Ranking minibinder variants against a bacterial isoprenyl transferase

Target, bacterial isoprenyl transferase: MDGNGRWATRRALPRPAGHRAGARAVRRIVEAAPSLGVSMLTLYALSSDNLQRPAAEVTALLRLFAEYLERECRTLAERGVRLTVIGRRDRLPAPLVAAIERAESSTAGGTALALRLAIDYSARHEIQRAALDGTLASWPDVDLLVRTGGEQRLSDFLLWESAYAELWFTERLWPDVTARDLAAAIADFRRRDRRFGRISA

Starting minibinder: DAELERFLDERKAAALEFVRAYSPDLTDAQAERVYNAARHFFRVIAQDPDPPPVTDREFFAILELNADGYNDDRRGRGLTVAIIQ

Here is the predicted structure of the unmutated complex.
């Protein structure tokens, strides 16, 4: 999400234009992911730290998420995408929680791609909760973690699940990321996997 | 895009032969799904502004990536990807 703001600023556009361009990139990547052998895709839509941004920006982001869910839910279902939202819901506006529940329910039958959106998400918080309720063992591992926008850090995202993940970084800002960029990241992952597979065997 | 559809149609037989050789444990139905997934990928790319032309090298690379998702015995599942934007 930080890359969306920078993308807009470089073009002398308001930050909401960057977030709308970022939503278009989400559509491109979600549509392409199954064709690249991806069975689960998790996107860091809003970190718990992002809630500390100015209230006007947070409100605009949460509205954008609700609009995305309402607009895209039918298309996601038709494409066999099963959507779930991970993170805390107790601090989200009631209309957004309702939109999440509708989108999860209407896409629950999808078998082509498990799409997870992390909203008000903190890995450290989720690890503490899951340790207390015994659910850590059920969490899916991450094979490949991609970070766009030039930073090379995890930012409290999927820390437990990424213990053995390959890391791939690009300078490209999220609104500029294409399906070909995702293909390149996965191809690089496969090259690494073949090398380490030979060593491990 | 009629040119893209011709490109993809002309390569179906070669694609199926390639997929069977690359991943011999796939059924014929699975190999066809790999080919159709590659078609879908390039239709998505064709919607990008000013897309570069599709090459044979790229086309066969996408077949490999999709086929890899079926047959990663070490994972027992397709690829799990996470993205920080």

Every structure and outcome here is a model's prediction, and none has been measured in an experiment.

Mutant 1. What's the verdict on D73L, in helix 3 of the starting binder? Prediction: Favourable, with improved binding. Asp73 has no stable partner, while Leu73 just grazes the target's Gly37 and Ser39. Binder Arg77 also loses its salt bridge to target Asp143. An uncharged side chain may suit this uncharged loop better, though such light contact is a thin explanation. This mutant becomes the current lead.

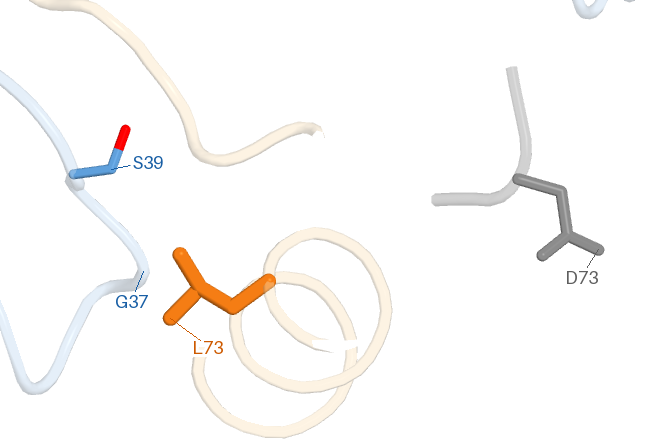
D73L near target Gly37 and Ser39, with the old binder laid onto the new pose, the old side chain gray, the new one orange and target residues blue. Only one of the repeated predictions is pictured each time, with dashes for its possible hydrogen bonds; only those that persist from model to model count as bonds in the text.

Mutant 2. What would you expect I84L, in the binder's strand, to do to binding strength? Prediction: Probably nothing. Leucine gives up contact with target Leu145 but still lies against Tyr44, Arg147, Leu154 and Phe157, and keeps the backbone hydrogen bonds to Val146 and Thr148. The two isomers appear to do much the same job, and the lead keeps Ile84.

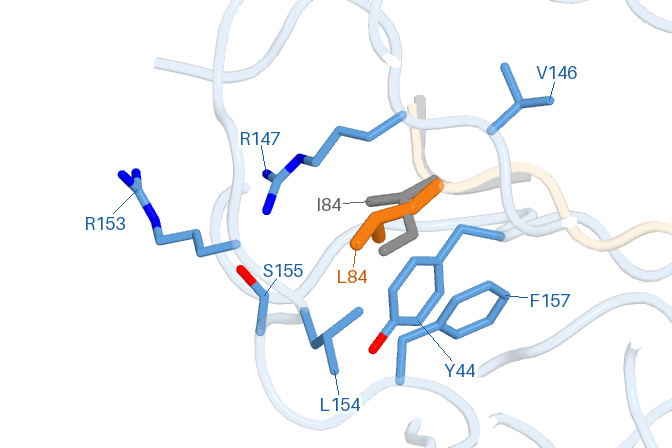
I84L among target Tyr44, Arg147, Leu154 and Phe157.

Mutant 3. Is D68E, in binder helix 3, worth making? Prediction: Not for binding, as no difference is expected. Both acids rest against target Arg190 and form a salt bridge with Arg194, so glutamate's extra methylene adds no partner. Asp68 stays.

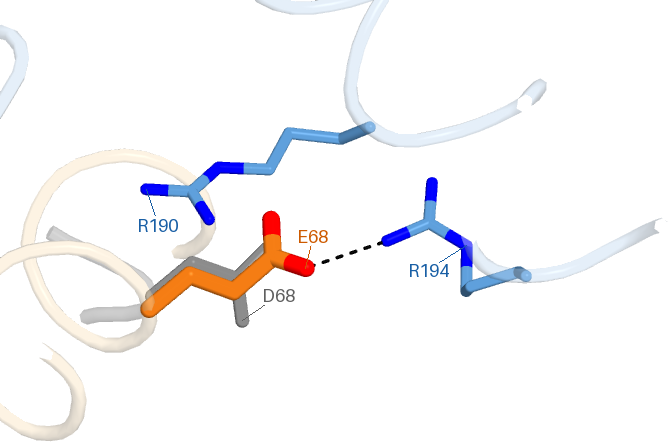
D68E beside target Arg190 and Arg194.

Mutant 4. What's the verdict on E58D, also in helix 3? Prediction: Neutral, with binding about the same. Glu58 leans on target Arg180 and forms a salt bridge with it, whereas the shorter aspartate holds no lasting contact. Either the bridge is worth little, or new contacts elsewhere, such as binder Pro49 with target Arg28, compensate. Glu58 is retained.

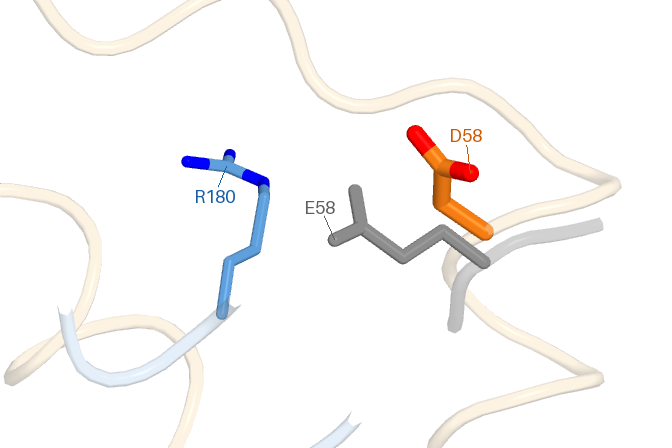
E58D with target Arg180.

Mutant 5. What, if anything, should T80Y in the strand do to binding? Prediction: Probably nothing. Tyrosine keeps threonine's backbone bonds to target Asp143 and Leu144, reaches Pro140 and Asp141, and adds hydrogen bonds to Thr42 and Arg116. Binder Gly78 and Leu79, however, lose backbone bonds to target Ser39 and Gly37 respectively, which may offset those additions. The lead keeps Thr80.

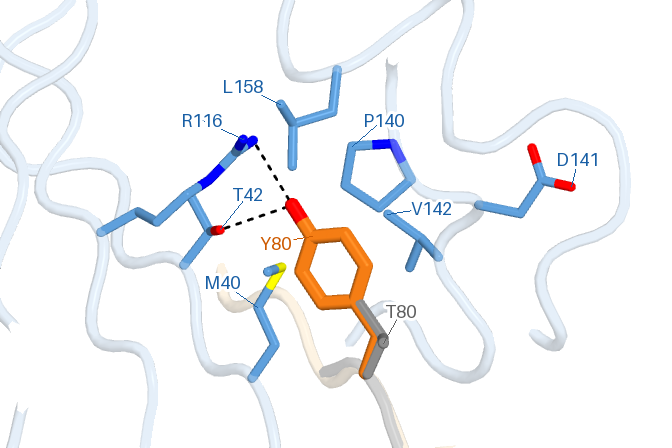
T80Y among target Met40, Thr42, Arg116, Pro140, Asp141 and Val142.

Mutant 6. Consider I84Y in the binder's strand: is it worth it? Prediction: Not for binding, which should stay level. The ring trades isoleucine's contacts with target Leu145 and Leu154 for Ser155, while this position's backbone pairing holds. The site seems to accept an aromatic group without rewarding it, and Ile84 remains.

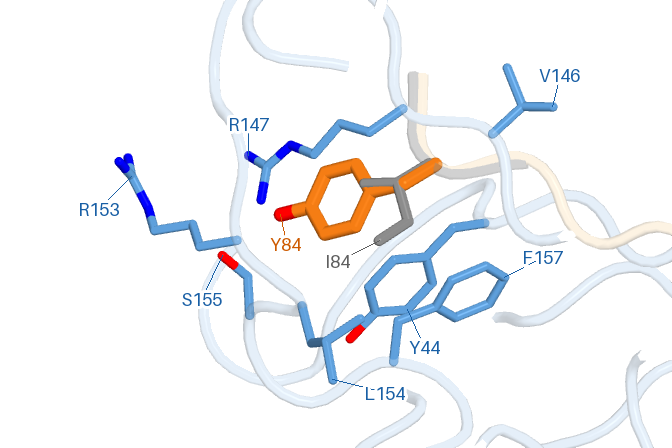
I84Y near target Tyr44, Arg147, Leu154, Ser155 and Phe157.

Mutant 7. What's the verdict on I62E, in helix 3? Prediction: Neutral, with binding essentially unchanged. Ile62 only brushes target Ala183, and glutamate is similarly distant from Leu36 and Ala183. A position so loosely engaged can probably carry a charge without the cost of burying it. The change is not carried forward.

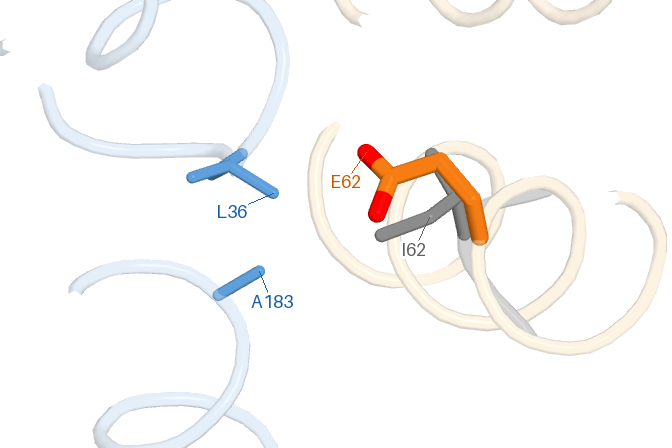
I62E near target Leu36 and Ala183.

Mutant 8. How would you expect L65P, in helix 3, to affect binding? Prediction: Probably weaken it greatly. Leu65 nestles against the target's nonpolar Ala183, Ile186 and Ala187. Proline loses that packing and makes only a backbone hydrogen bond to Arg190. Lacking an amide hydrogen, it may also distort the binder's helix. The lead keeps Leu65.

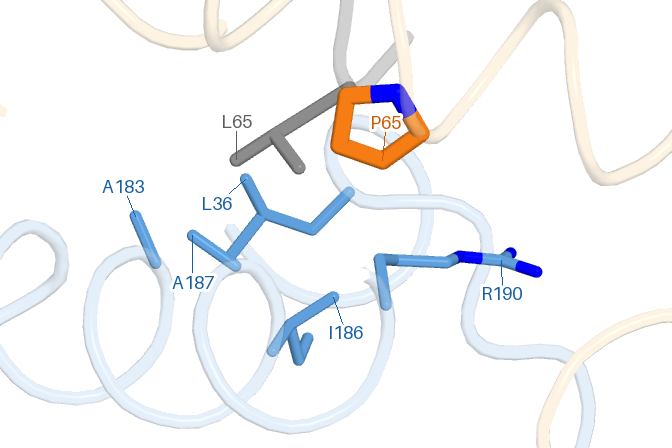
L65P facing target Leu36, Ala183, Ile186, Ala187 and Arg190.

Mutant 9. Is L79N, at the start of the binder's strand, worthwhile? Prediction: Not for binding, where no shift is expected. Asparagine gives up leucine's packing against target Val38, Asp143, Ile186 and Phe189, along with a backbone bond to Gly37. It keeps the backbone bonds to Ser39 and Met40 and gains a hydrogen bond to Arg190, which may help explain why so much lost packing is tolerated. Leu79 stays.

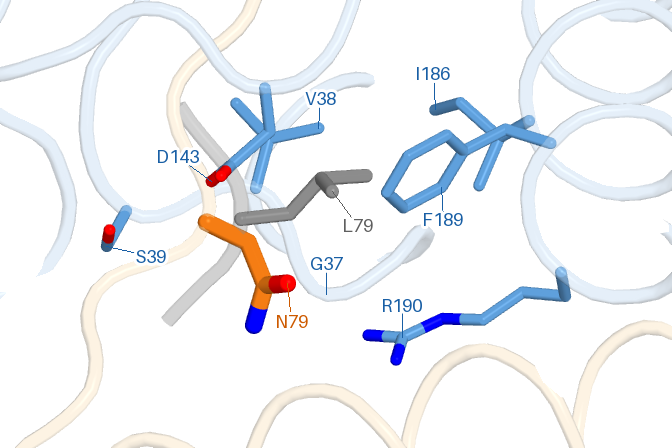
L79N among target Val38, Asp143, Ile186, Phe189 and Arg190.

Mutant 10. What's the verdict on V44L, in helix 2? Prediction: Neutral, with similar binding. Valine touches target Glu31, and the longer leucine reaches Ala32 too. Nearby, binder Phe41 exchanges target Ala183 for Ser35, while backbone bonds to target Gly37 and Ser39 drop away. The extra bulk seems merely to redistribute contacts, and Val44 is retained.

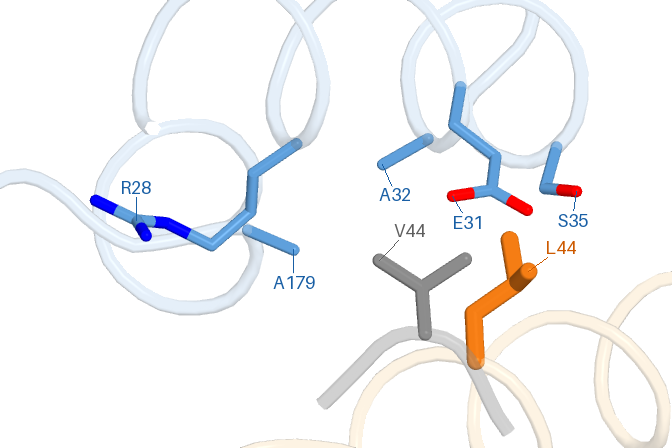
V44L near target Glu31, Ala32 and Ser35.

Mutant 11. What would you expect I84W, in the strand, to do to binding? Prediction: Probably nothing. Tryptophan swaps isoleucine's packing against target Leu145 and Leu154 for contact with Ser155 and a hydrogen bond to the Leu154 backbone. As with leucine and tyrosine, pairing with Val146 and Thr148 survives, suggesting that it matters more than side-chain shape. Ile84 stays.

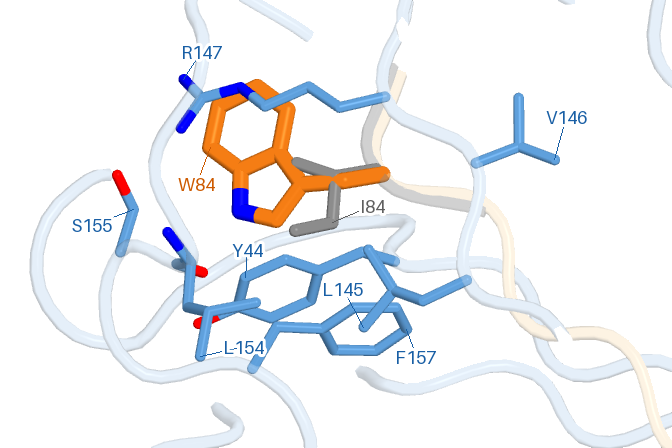
I84W among target Tyr44, Leu145, Arg147, Leu154, Ser155 and Phe157.

Mutant 12. Consider D72A in binder helix 3: is it worth it? Prediction: Probably yes, as a gain in binding is expected. Asp72 forms a salt bridge with target Arg190, which alanine scarcely reaches, and binder Asp68 loses its bridge to target Arg194. Meanwhile, binder Leu65 meets target Leu36, and binder Leu73 settles against target Gly37 and Ser39. Closer packing may outweigh the lost bridges, but the same new contacts accompany the neutral I62E, so they cannot fully explain the gain. D72A+D73L becomes the current lead.

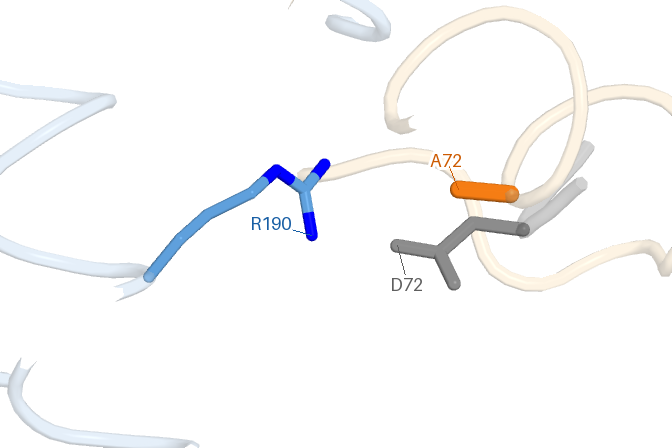
D72A beside target Arg190.

Mutant 13. What's the verdict on Q85K, at the binder's C-terminus? Prediction: Neutral, with binding much as before. Lysine still lies against target Trp174 but loses glutamine's hydrogen bonds to the backbones of Met1 and Tyr44. These bonds at the chain's end appear to contribute little. The lead keeps Gln85.

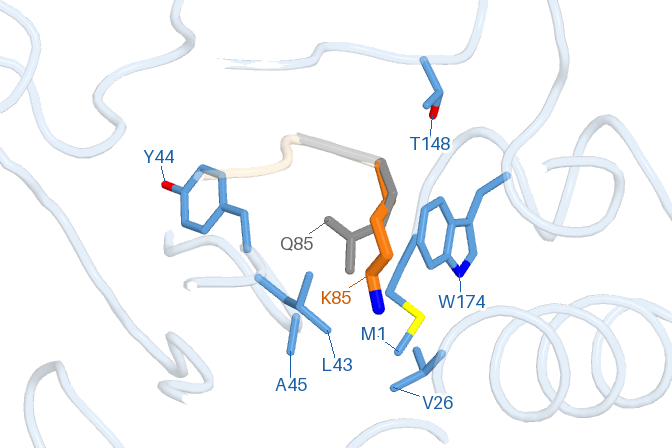
Q85K near target Met1, Tyr44 and Trp174.

Mutant 14. What, if anything, should D48E in the loop after helix 2 do to binding? Prediction: Probably nothing. Asp48 touches target Thr178 and forms a salt bridge with Arg28. Glutamate touches both, but replaces the bridge with a hydrogen bond to the target's Ala179 backbone. This looks like an even exchange, and Asp48 remains.

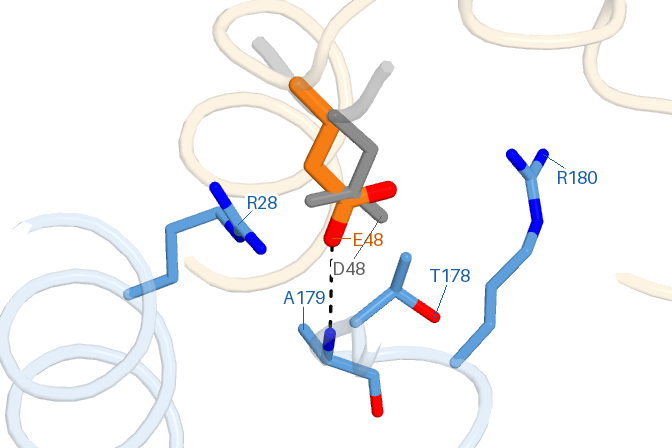
D48E among target Arg28, Thr178, Ala179 and Arg180.

Mutant 15. Is D68E worth making now that helix 3 carries Ala72? Prediction: Not for binding, which should hold steady. In this lead, Asp68 simply rests against target Arg190, and glutamate adds salt bridges to Arg190 and Arg194. Such pairs may barely repay the cost of shedding water, which would fit both neutral outcomes here. Asp68 stays.

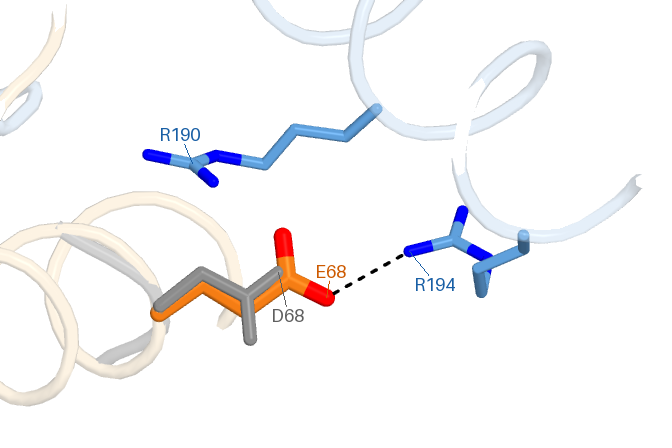
D68E with target Arg190 and Arg194.

Mutant 16. What's the verdict on I45A, in helix 2? Prediction: Favourable, with stronger binding. Ile45 contacts target Ala179 and Arg180, while alanine keeps only Arg180. Binder Ala37 and Val44 now touch target Ser35 and Arg28 respectively, and binder Asp48 gains a hydrogen bond to the target's Ala179 backbone. A smaller side chain plausibly lets the helix and its following loop sit more snugly. I45A+D72A+D73L becomes the current lead.

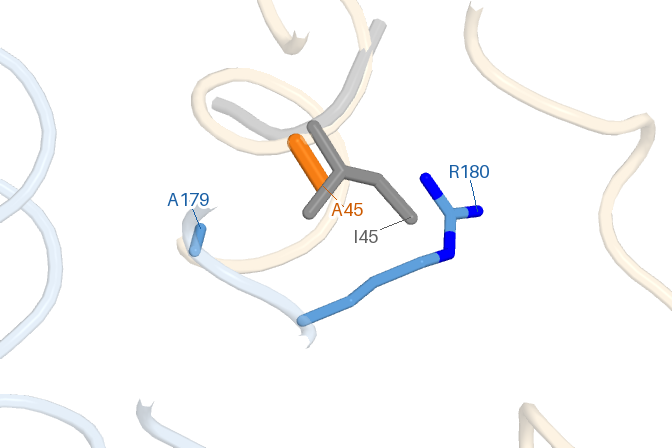
I45A facing target Ala179 and Arg180.

Mutant 17. How would you expect I62L, in helix 3, to affect binding? Prediction: Probably not at all. Isoleucine skims target Ala183, and leucine adds only a glancing contact with Leu36. Together with I62E, this suggests a tolerant position at the rim of the interface. Ile62 is retained.

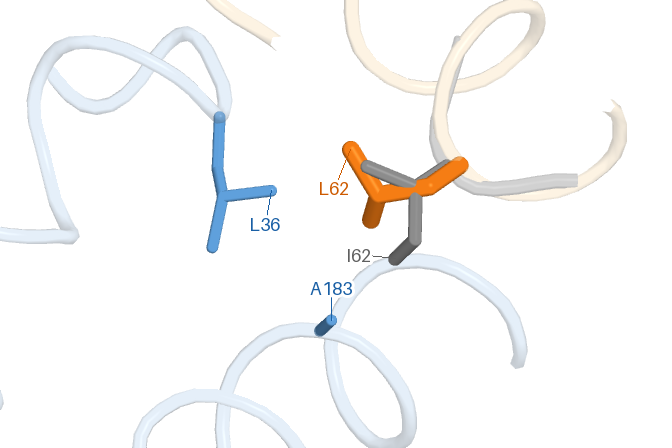
I62L near target Leu36 and Ala183.

Mutant 18. Consider L65F in binder helix 3: is it worth it? Prediction: Probably not, since binding is expected to fall sharply. Phenylalanine keeps leucine's contacts with target Leu36, Ile186 and Ala187 but leaves Ala183 for Arg190. Binder Asn66 loses its hydrogen bond to the target's Ser35 backbone, and binder Pro49 and Asp68 lose their packing against target Arg28 and Arg190 respectively. The ring may wedge the helix out of place. Taken with L65P, this suggests the patch needs a close fit as well as a nonpolar group. Leu65 stays.

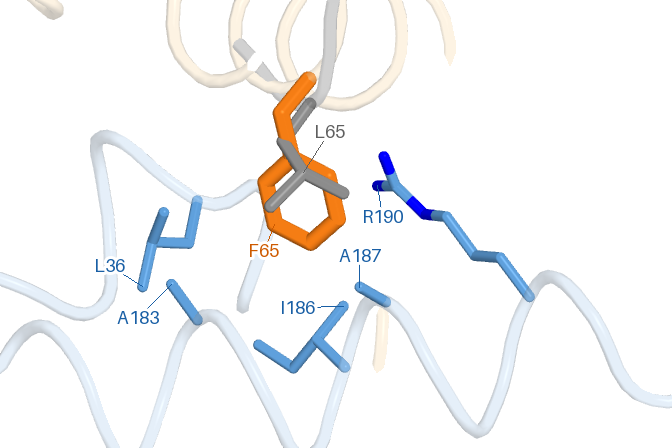
L65F facing target Leu36, Ala183, Ile186, Ala187 and Arg190.

The best design overall is I45A+D72A+D73L, which has a confidently modelled interface and is predicted to bind far better than the start.

Its sequence: DAELERFLDERKAAALEFVRAYSPDLTDAQAERVYNAARHFFRVAAQDPDPPPVTDREFFAILELNADGYNALRRGRGLTVAIIQ

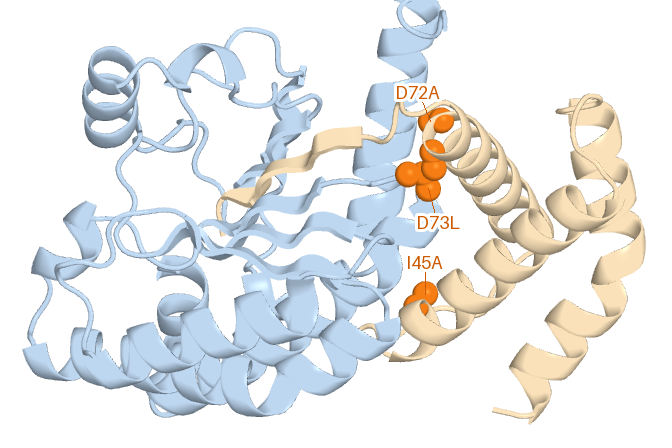
The whole final complex, with the target pale blue, the binder pale orange and the side chains of I45A+D72A+D73L as orange spheres.

The predictions favour a binder whose strand, Leu79 to Ile84, pairs through its backbone with the target's Met40 to Tyr44 and Leu144 to Thr148 strands. Binder Val81, Ala82 and Ile83 supply nonpolar packing there, although no mutant tests them. Position 84 accepts aliphatic or aromatic side chains, 79 tolerates asparagine and 80 tolerates tyrosine, all without a predicted gain.

On the binder's helices, the clearest preference is leucine at 65, against target Leu36, Ala183, Ile186 and Ala187. Binder Phe41, also untested, covers the adjoining surface. The predictions favour small alanine over isoleucine at 45, beside target Arg180, and uncharged residues over aspartate at 72 and 73: alanine near target Arg190, and leucine against target Gly37 and Ser39. Position 62 is permissive.

The changes to avoid are proline and bulky phenylalanine at binder position 65. Nor do the predictions reward giving every target arginine an acidic partner: added salt bridges at binder position 68 bring no computed gain, and losing those at 48, 58 or 72 brings no computed penalty.